A tryptophan in one of the target's loops lay against both helices of the starting binder, a 92-residue minibinder. The target was a bacterial HTH gntR-type domain-containing protein, possibly represented here by just one domain. All structures were generated by modelling, and all effects on binding were predicted from those structures rather than measured.

Target sequence: MHIQLDFRSGQPIYLQIVEQIRQMVVSGELRPGDQLPTIRQLATDLRVNFNTVARAYRLLDEAGLISTQHGRGTYVWEAPSTESPQQLRWQGLEGLMNYCIQEALRLGYATGEIRQAFEGQLKTTEERDYDEEERG

Starting binder: PPEGEQTEAELREDLEEARLQLEHKIRRYKRFLRNAREKVEEFREEAPGMSPEERERKRRELEEKIAAQIAVFKRIIGEAIAYIRKLERKLQ

Predicted structure:
């Protein structure tokens, strides 16, 4: 497994880890049952904080792509065969949203503050996409 | 450097993460069970339109897939609990 971080991209490092592991699973480079490094080993290899990798692994686990097995090992999880691609896609979004909400609550933000911030960010994103299409 | 031996700070870090992972695994298991019940109900709604042989074959396939996945979840959760207890013993 090879992960290449871009510290100049503006994307948070933990999301770069998530996206690259997700792409390896989708491409078949990582297959169900393949073992990933421990959080500490990957953090050492990438020269990032333990919590950065831990956040990435929790997000991938919430999305149903990886799972911890045999204590210290983390493995690629097989998608449930009983679920449609649309159900899996929706579950991934729910997982991402739940993770962000729980992190904000842990930091002390109220649900109303979270809602307002989320709605504001969506509006900003929609305005940016509209402007890019017109100026395109 | 003694890289094979974990410091107490590293053990506490691993234990905290393992506890979060266990909570997360349990949430995933509950979500899977909810989705499995929905799939069984969908099958029950579709079953009258099937031949008896097709209905029985699809029922068996669905139950076998659900049972296999439950076994995997239970194994993973059990191993996570055992791992947490191993770390707790190292910190005593």

The binder's first helix ran past the target's Arg40, Phe50, Arg58, Asp61 and Glu62, while its second passed the loops around the target's Trp77. Each trial modified the current lead, which at first was the starting binder.

## Trial 1: E10R

Our calculations indicated that E10R disfavored complex formation. Near the start of the binder's first helix, Glu10 had rested against the target's Arg40 and hydrogen-bonded to it through the backbone. The variant could not be placed reliably, so its contacts were unknown, but setting one arginine beside another plausibly caused repulsion.

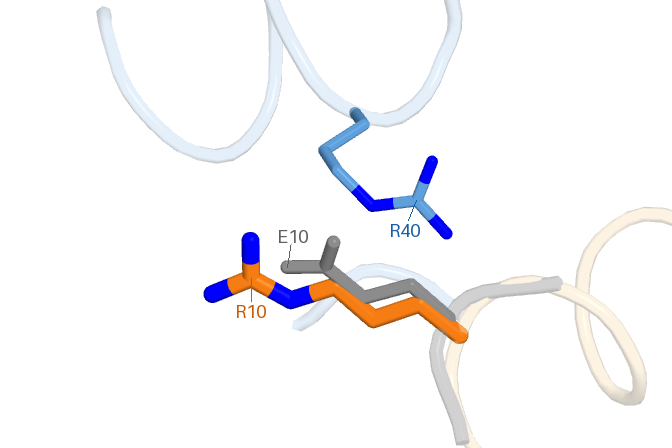
E10R laid onto the earlier design's pose near the target's Arg40, with the old side chain gray, the new one orange and target residues blue. Only one of the repeated predictions is pictured each time, with dashes for its possible hydrogen bonds; a bond that most other predictions lack is treated as absent in the text.

## Trial 2: R28E and E79D

Versus the current lead, the variant with R28E and E79D was probably the weaker binder. Arg28, in the binder's first helix, had formed a salt bridge and hydrogen bond with the target's Asp61 and leaned on its Trp77. The binder's Glu79, in the second helix, had only grazed the target. No dependable pose emerged. Bringing an acid up to Asp61 was the likelier problem, although the replacements were not tested separately.

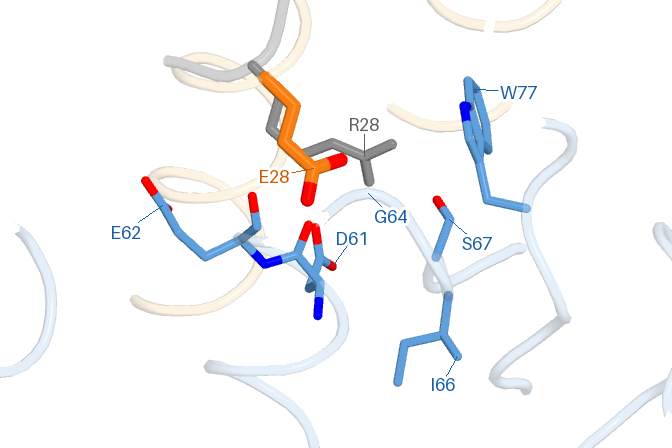
R28E laid onto the earlier pose, with the target's Asp61, Glu62 and Trp77 among the residues drawn.

## Trial 3: E17N

The E17N variant was a keeper, predicted to bind better, and became the current lead. In the binder's first helix, Glu17 had touched the target's Ile39 and Phe50 and formed a salt bridge with its Arg58. Asparagine made a hydrogen bond to Arg58 instead. Elsewhere, the binder's Arg27 gained a salt bridge with the target's Glu62, and the binder's Phe32 reached the target's Pro80. The shorter side chain may have let the helix settle differently, repaying the lost charge pair.

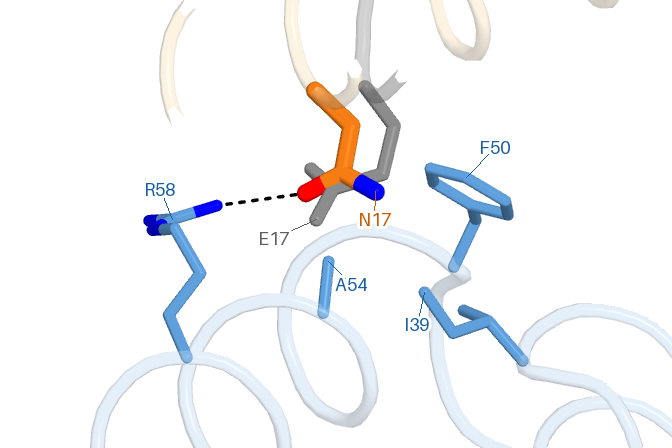
E17N with the target's Ile39, Phe50, Ala54 and Arg58.

## Trial 4: Y83E

Y83E, when placed in the current lead, shifted predicted binding sharply for the worse. Tyr83, late in the binder's second helix, had lain against the target's His70. With glutamate there, the pose was too uncertain to interpret. A broad aromatic ring probably covered this loop in a way that a flexible acid could not.

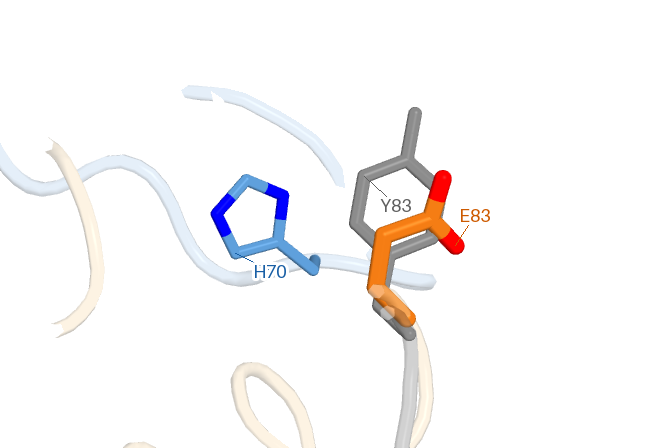
Y83E laid onto the earlier pose beside the target's His70.

## Trial 5: Q69M

Our calculations indicated that Q69M made complex formation less favorable. Gln69, in the binder's second helix, had touched the target's Pro80, and methionine touched both Pro80 and the target's Glu83. However, the binder's Phe32 left Pro80, and its Asn35 lost a hydrogen bond to Glu83. The longer side chain may have gained its contact at their expense.

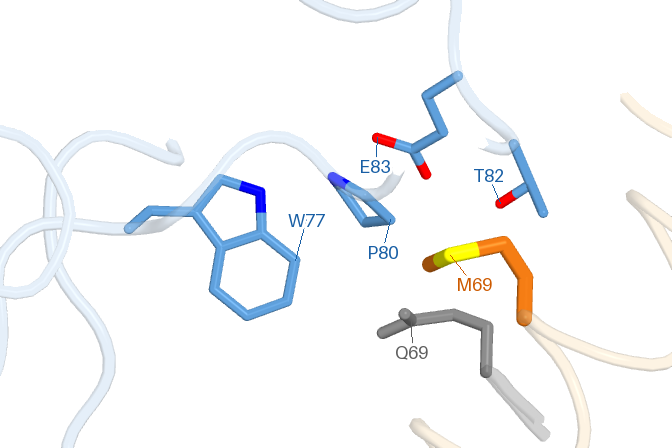
Q69M with the target's Trp77, Pro80, Thr82 and Glu83.

## Trial 6: G78A and A80Y

Versus the current lead, the variant with G78A and A80Y was probably the stronger binder, and both replacements were carried forward. Both lay in the binder's second helix. Position 78 made no lasting target contact before or after, though alanine generally stabilizes helices better than glycine. The binder's Ala80 had scarcely reached the target's His70, whereas tyrosine lay against the target's Gln69 and His70 and hydrogen-bonded to the backbone of its Thr68. Those contacts offered an explanation, but the trial could not divide the credit.

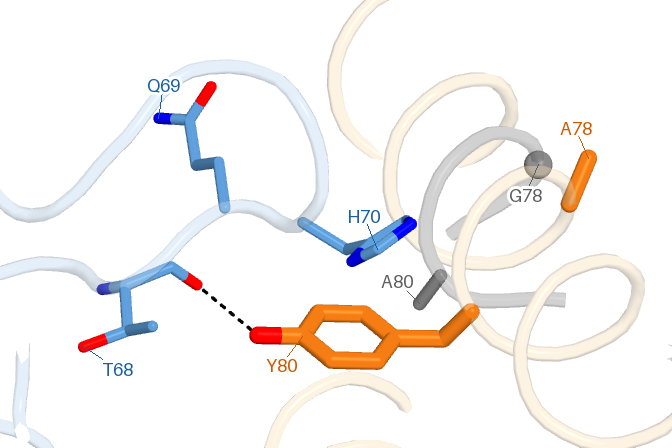
A80Y and G78A with the target's Thr68, Gln69 and His70.

## Trial 7: K25H

The K25H variant was one to drop, with weaker predicted binding. Lys25, in the binder's first helix, had formed a salt bridge with the target's Asp61 and hydrogen bonds to its Ser67 and Thr68 backbone. Histidine kept only the Thr68 bond. Being shorter and mostly uncharged, it presumably could not serve all these partners at once.

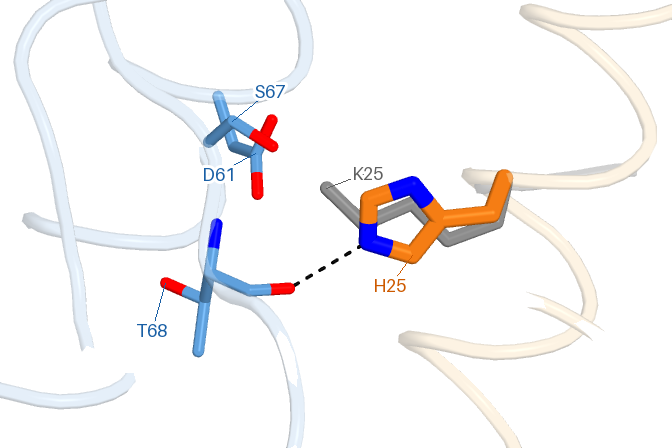
K25H with the target's Asp61, Ser67 and Thr68.

## Trial 8: F32R

F32R, when placed in the current lead, greatly weakened modelled binding. Phe32, in the binder's first helix, had nestled against the target's Pro80 and Glu83. Arginine found no stable partner despite that nearby acid, and the binder's Arg31 and Arg34 lost hold of the target's Glu94. This spot seemed to need a nonpolar ring against the proline more than a complementary charge.

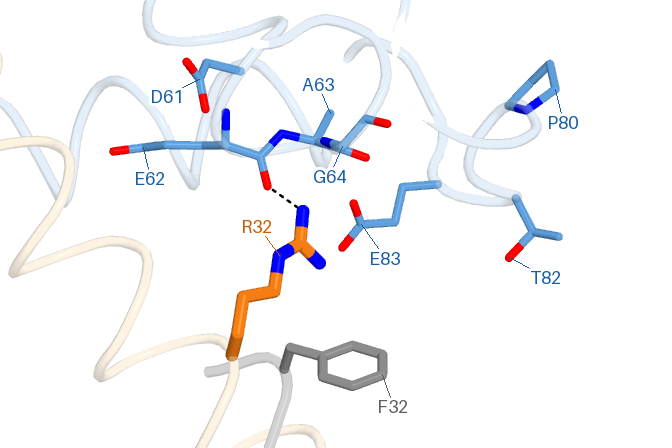
F32R with the target's Pro80, Thr82 and Glu83 among the residues drawn.

## Trial 9: E79V

Our calculations indicated that E79V strongly disfavored complex formation. By now, Glu79 in the binder's second helix formed a salt bridge with the target's Arg72. The valine variant gave no trustworthy pose. Valine cannot pair with arginine, and its branched shape suits helices poorly, so either effect could have contributed.

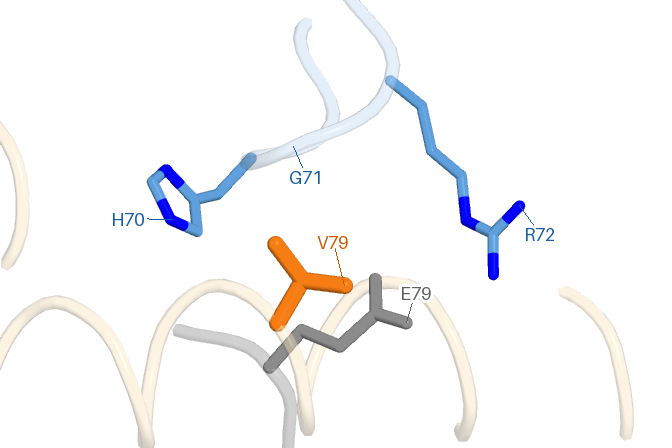
E79V laid onto the earlier pose near the target's His70, Gly71 and Arg72.

## Trial 10: K39E

Versus the current lead, the K39E variant was probably a far weaker binder. Lys39, late in the binder's first helix, had merely brushed the target's Thr82, and glutamate made no persistent contact. The binder's Phe32 also came away from the target's Pro80 and Glu83. Direct contacts at position 39 did not explain so large an effect, though added negative charge may have suited this acidic part of the target poorly.

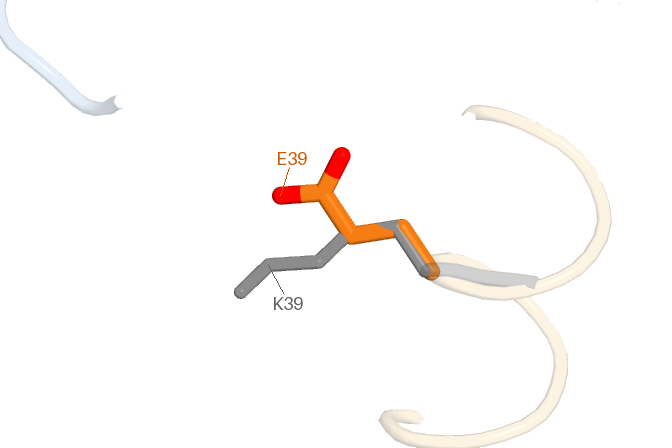
K39E with the old binder laid onto the new pose, and no target residue close enough to draw.

## Trial 11: H24I

The H24I variant was a keeper, predicted to bind far better, and became the current lead. Midway along the binder's first helix, His24 had touched and hydrogen-bonded to the target's Asp61 and Glu62. Isoleucine gave up those bonds but fitted against both residues and the target's Arg58. The binder's Arg28 added contacts with the target's Asp61 and Ile66, and the binder's Phe73 met the target's Trp77. Charged side chains have nonpolar stems, and covering these probably mattered more than bonding to their tips.

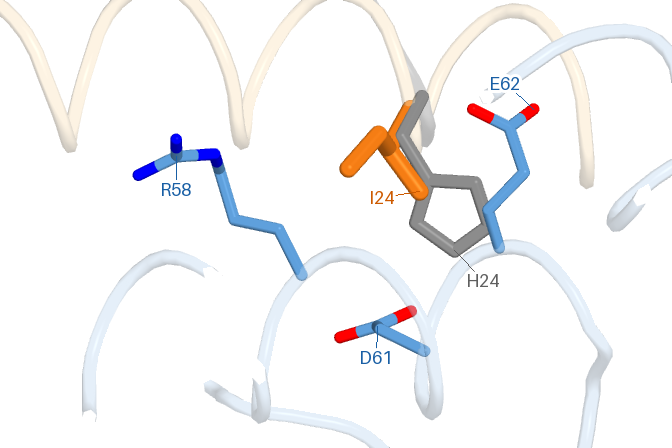
H24I with the target's Arg58, Asp61 and Glu62.

## Trial 12: F32W and E38N

F32W and E38N, when placed together in the current lead, shifted predicted binding unfavorably. Both lay in the binder's first helix. Tryptophan only skimmed the target's Pro80 and Glu83, where phenylalanine had sat snugly, and asparagine lost the hydrogen bond that the binder's Glu38 had made to the target's Gln87. The larger ring may have fitted poorly, but neither replacement could be blamed alone.

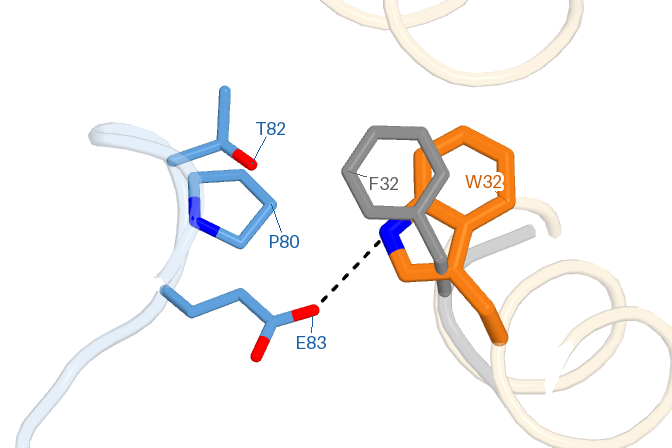
F32W with the target's Pro80, Thr82 and Glu83.

## Trial 13: Q6E

Our calculations indicated that Q6E was roughly neutral toward complex formation, so the current lead stayed. Gln6, in the binder's opening loop, had hardly touched the target's Arg40, and glutamate formed no lasting contact. The loop was perhaps too mobile to hold a salt bridge.

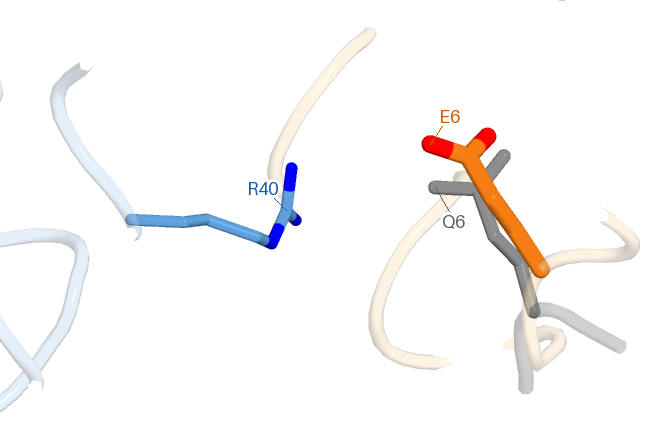
Q6E near the target's Arg40.

## Trial 14: R27K

Versus the current lead, the R27K variant was probably the weaker binder. Arg27, in the binder's first helix, had paired with the target's Glu62 while resting on its Asn98. Lysine kept the salt bridge but lost Asn98, and the binder's Arg31 lost its own bridge to Glu62. Arginine's broad, flat tip apparently supplied something beyond charge.

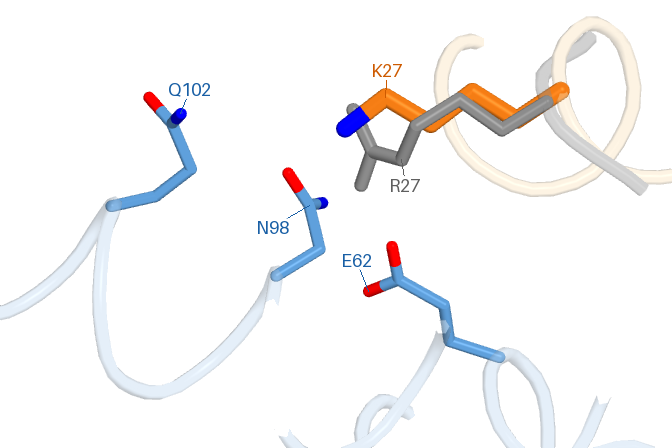
R27K with the target's Glu62, Asn98 and Gln102.

## Trial 15: E13D and K25R

The variant with E13D and K25R was one to drop, as it was expected to bind worse. In the binder's first helix, Asp13 stayed against the target's Phe50 and added a hydrogen bond to its Asn51. The binder's Arg25 reproduced lysine's bonds to the target's Asp61, Ser67 and Thr68. The losses lay elsewhere, in packing against the target's Arg58, Asp61 and Trp77. This suggested a subtle shift in fit, attributable to either replacement or both.

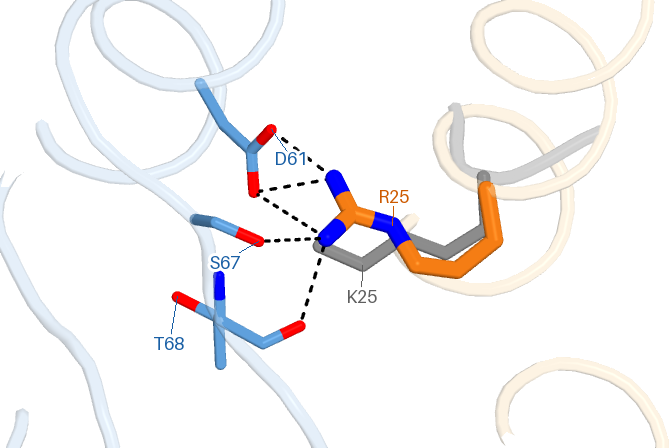
K25R with the target's Asp61, Ser67 and Thr68.

## Trial 16: E38D

E38D, when placed in the current lead, left predicted binding about where it was and was not kept. Late in the binder's first helix, the shorter aspartate only just reached the target's Gln87, to which glutamate had hydrogen-bonded. That peripheral bond seemed to be worth little.

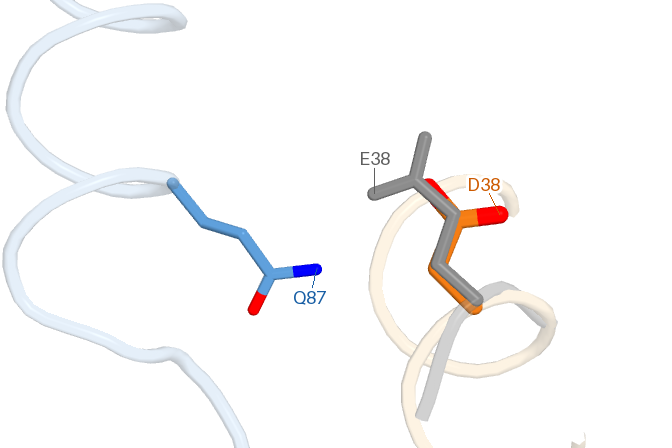
E38D beside the target's Gln87.

## Trial 17: Q69L

Our calculations indicated that Q69L made little difference to complex formation, and it was not adopted. In the binder's second helix, leucine sat against the target's Pro80 as glutamine had. Unlike methionine earlier, it did not cost the binder's Phe32 its contact with that proline. Shape may have mattered more than polarity here.

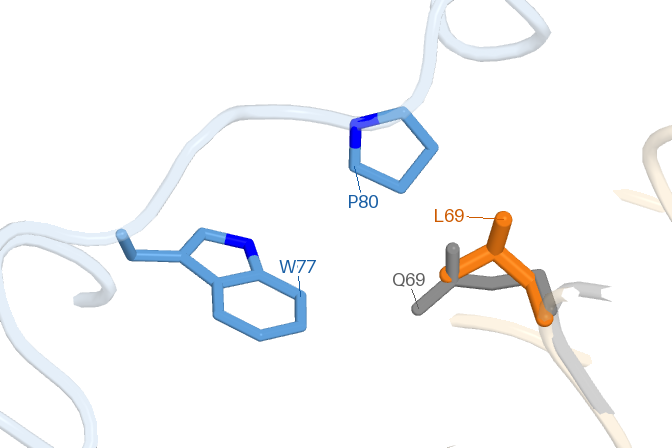
Q69L with the target's Trp77 and Pro80.

## Trial 18: N17W and N35D

Versus the current lead, the variant with N17W and N35D was probably a much weaker binder. In the binder's first helix, Asn17 had touched the target's Phe50 and hydrogen-bonded to its Arg58, but tryptophan lay against the target's Thr68 instead. The binder's Asn35 had hydrogen-bonded to the target's Glu83, Gln87 and Gln91, whereas aspartate lost those bonds and put a negative charge near Glu83. The binder's Asp14 also lost its salt bridge with the target's Arg40. Bulk, repulsion or both could have been responsible.

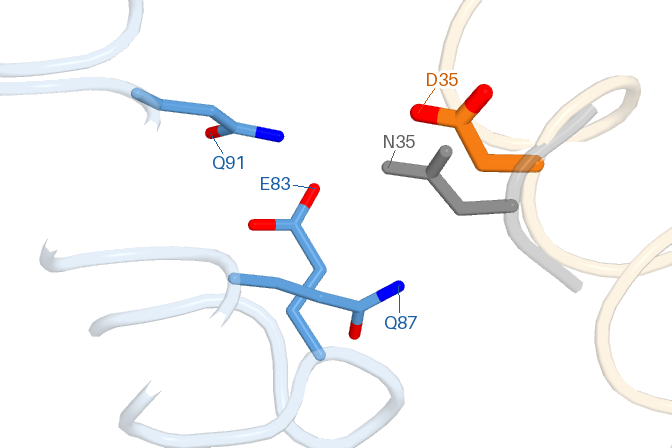
N35D with the target's Glu83, Gln87 and Gln91.

## Trial 19: N35V

The N35V variant brought no clear gain or loss in predicted binding, so the current lead stood. Valine at this first-helix position kept contact with the target's Glu83 but none of asparagine's hydrogen bonds. The binder's Arg31 traded its salt bridge with the target's Glu62 for one with Glu83, perhaps compensating. Losing asparagine's bonds was therefore unlikely, by itself, to explain the previous trial.

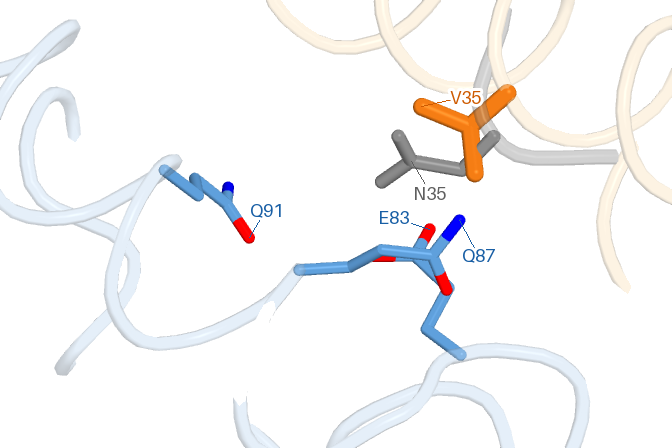
N35V with the target's Glu83, Gln87 and Gln91.

## The resulting design

The best design overall came from trial 11 and carried E17N, H24I, G78A and A80Y. It was predicted to bind far better than the starting binder, with a confidently modelled interface.

Final binder: PPEGEQTEAELREDLENARLQLEIKIRRYKRFLRNAREKVEEFREEAPGMSPEERERKRRELEEKIAAQIAVFKRIIAEYIAYIRKLERKLQ

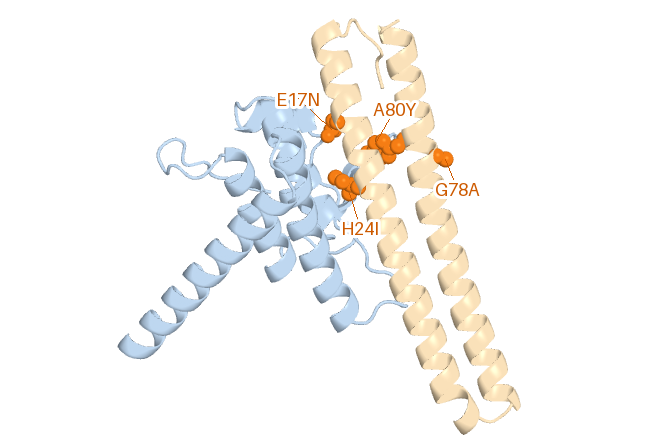
The whole final complex, with the target pale blue, the binder pale orange and side chains that differ from the start as orange spheres.

## What this target wants

Along the binder's first helix, the predictions favored a compact hydrophobic residue at position 24, covering the target's Arg58, Asp61 and Glu62. Around it they favored positive side chains facing those two acids: Lys25, Arg27 and probably Arg28. Even a swap that preserved charge, R27K, was unfavorable. A small polar residue suited binder position 17 beside the target's Arg58, and phenylalanine suited binder position 32 against the target's Pro80.

On the binder's second helix, the predictions favored Glu79 opposite the target's Arg72 and Tyr83 against its His70. The binder's Tyr80 also lay against His70, though it was tested only together with Ala78.

Binder positions 6, 35, 38 and 69 each tolerated a replacement without predicted gain. The calculations argued against arginine at binder positions 10 and 32, methionine at 69 and glutamate at 39, and probably against acids at 28 and 35, where the target presented acids of its own.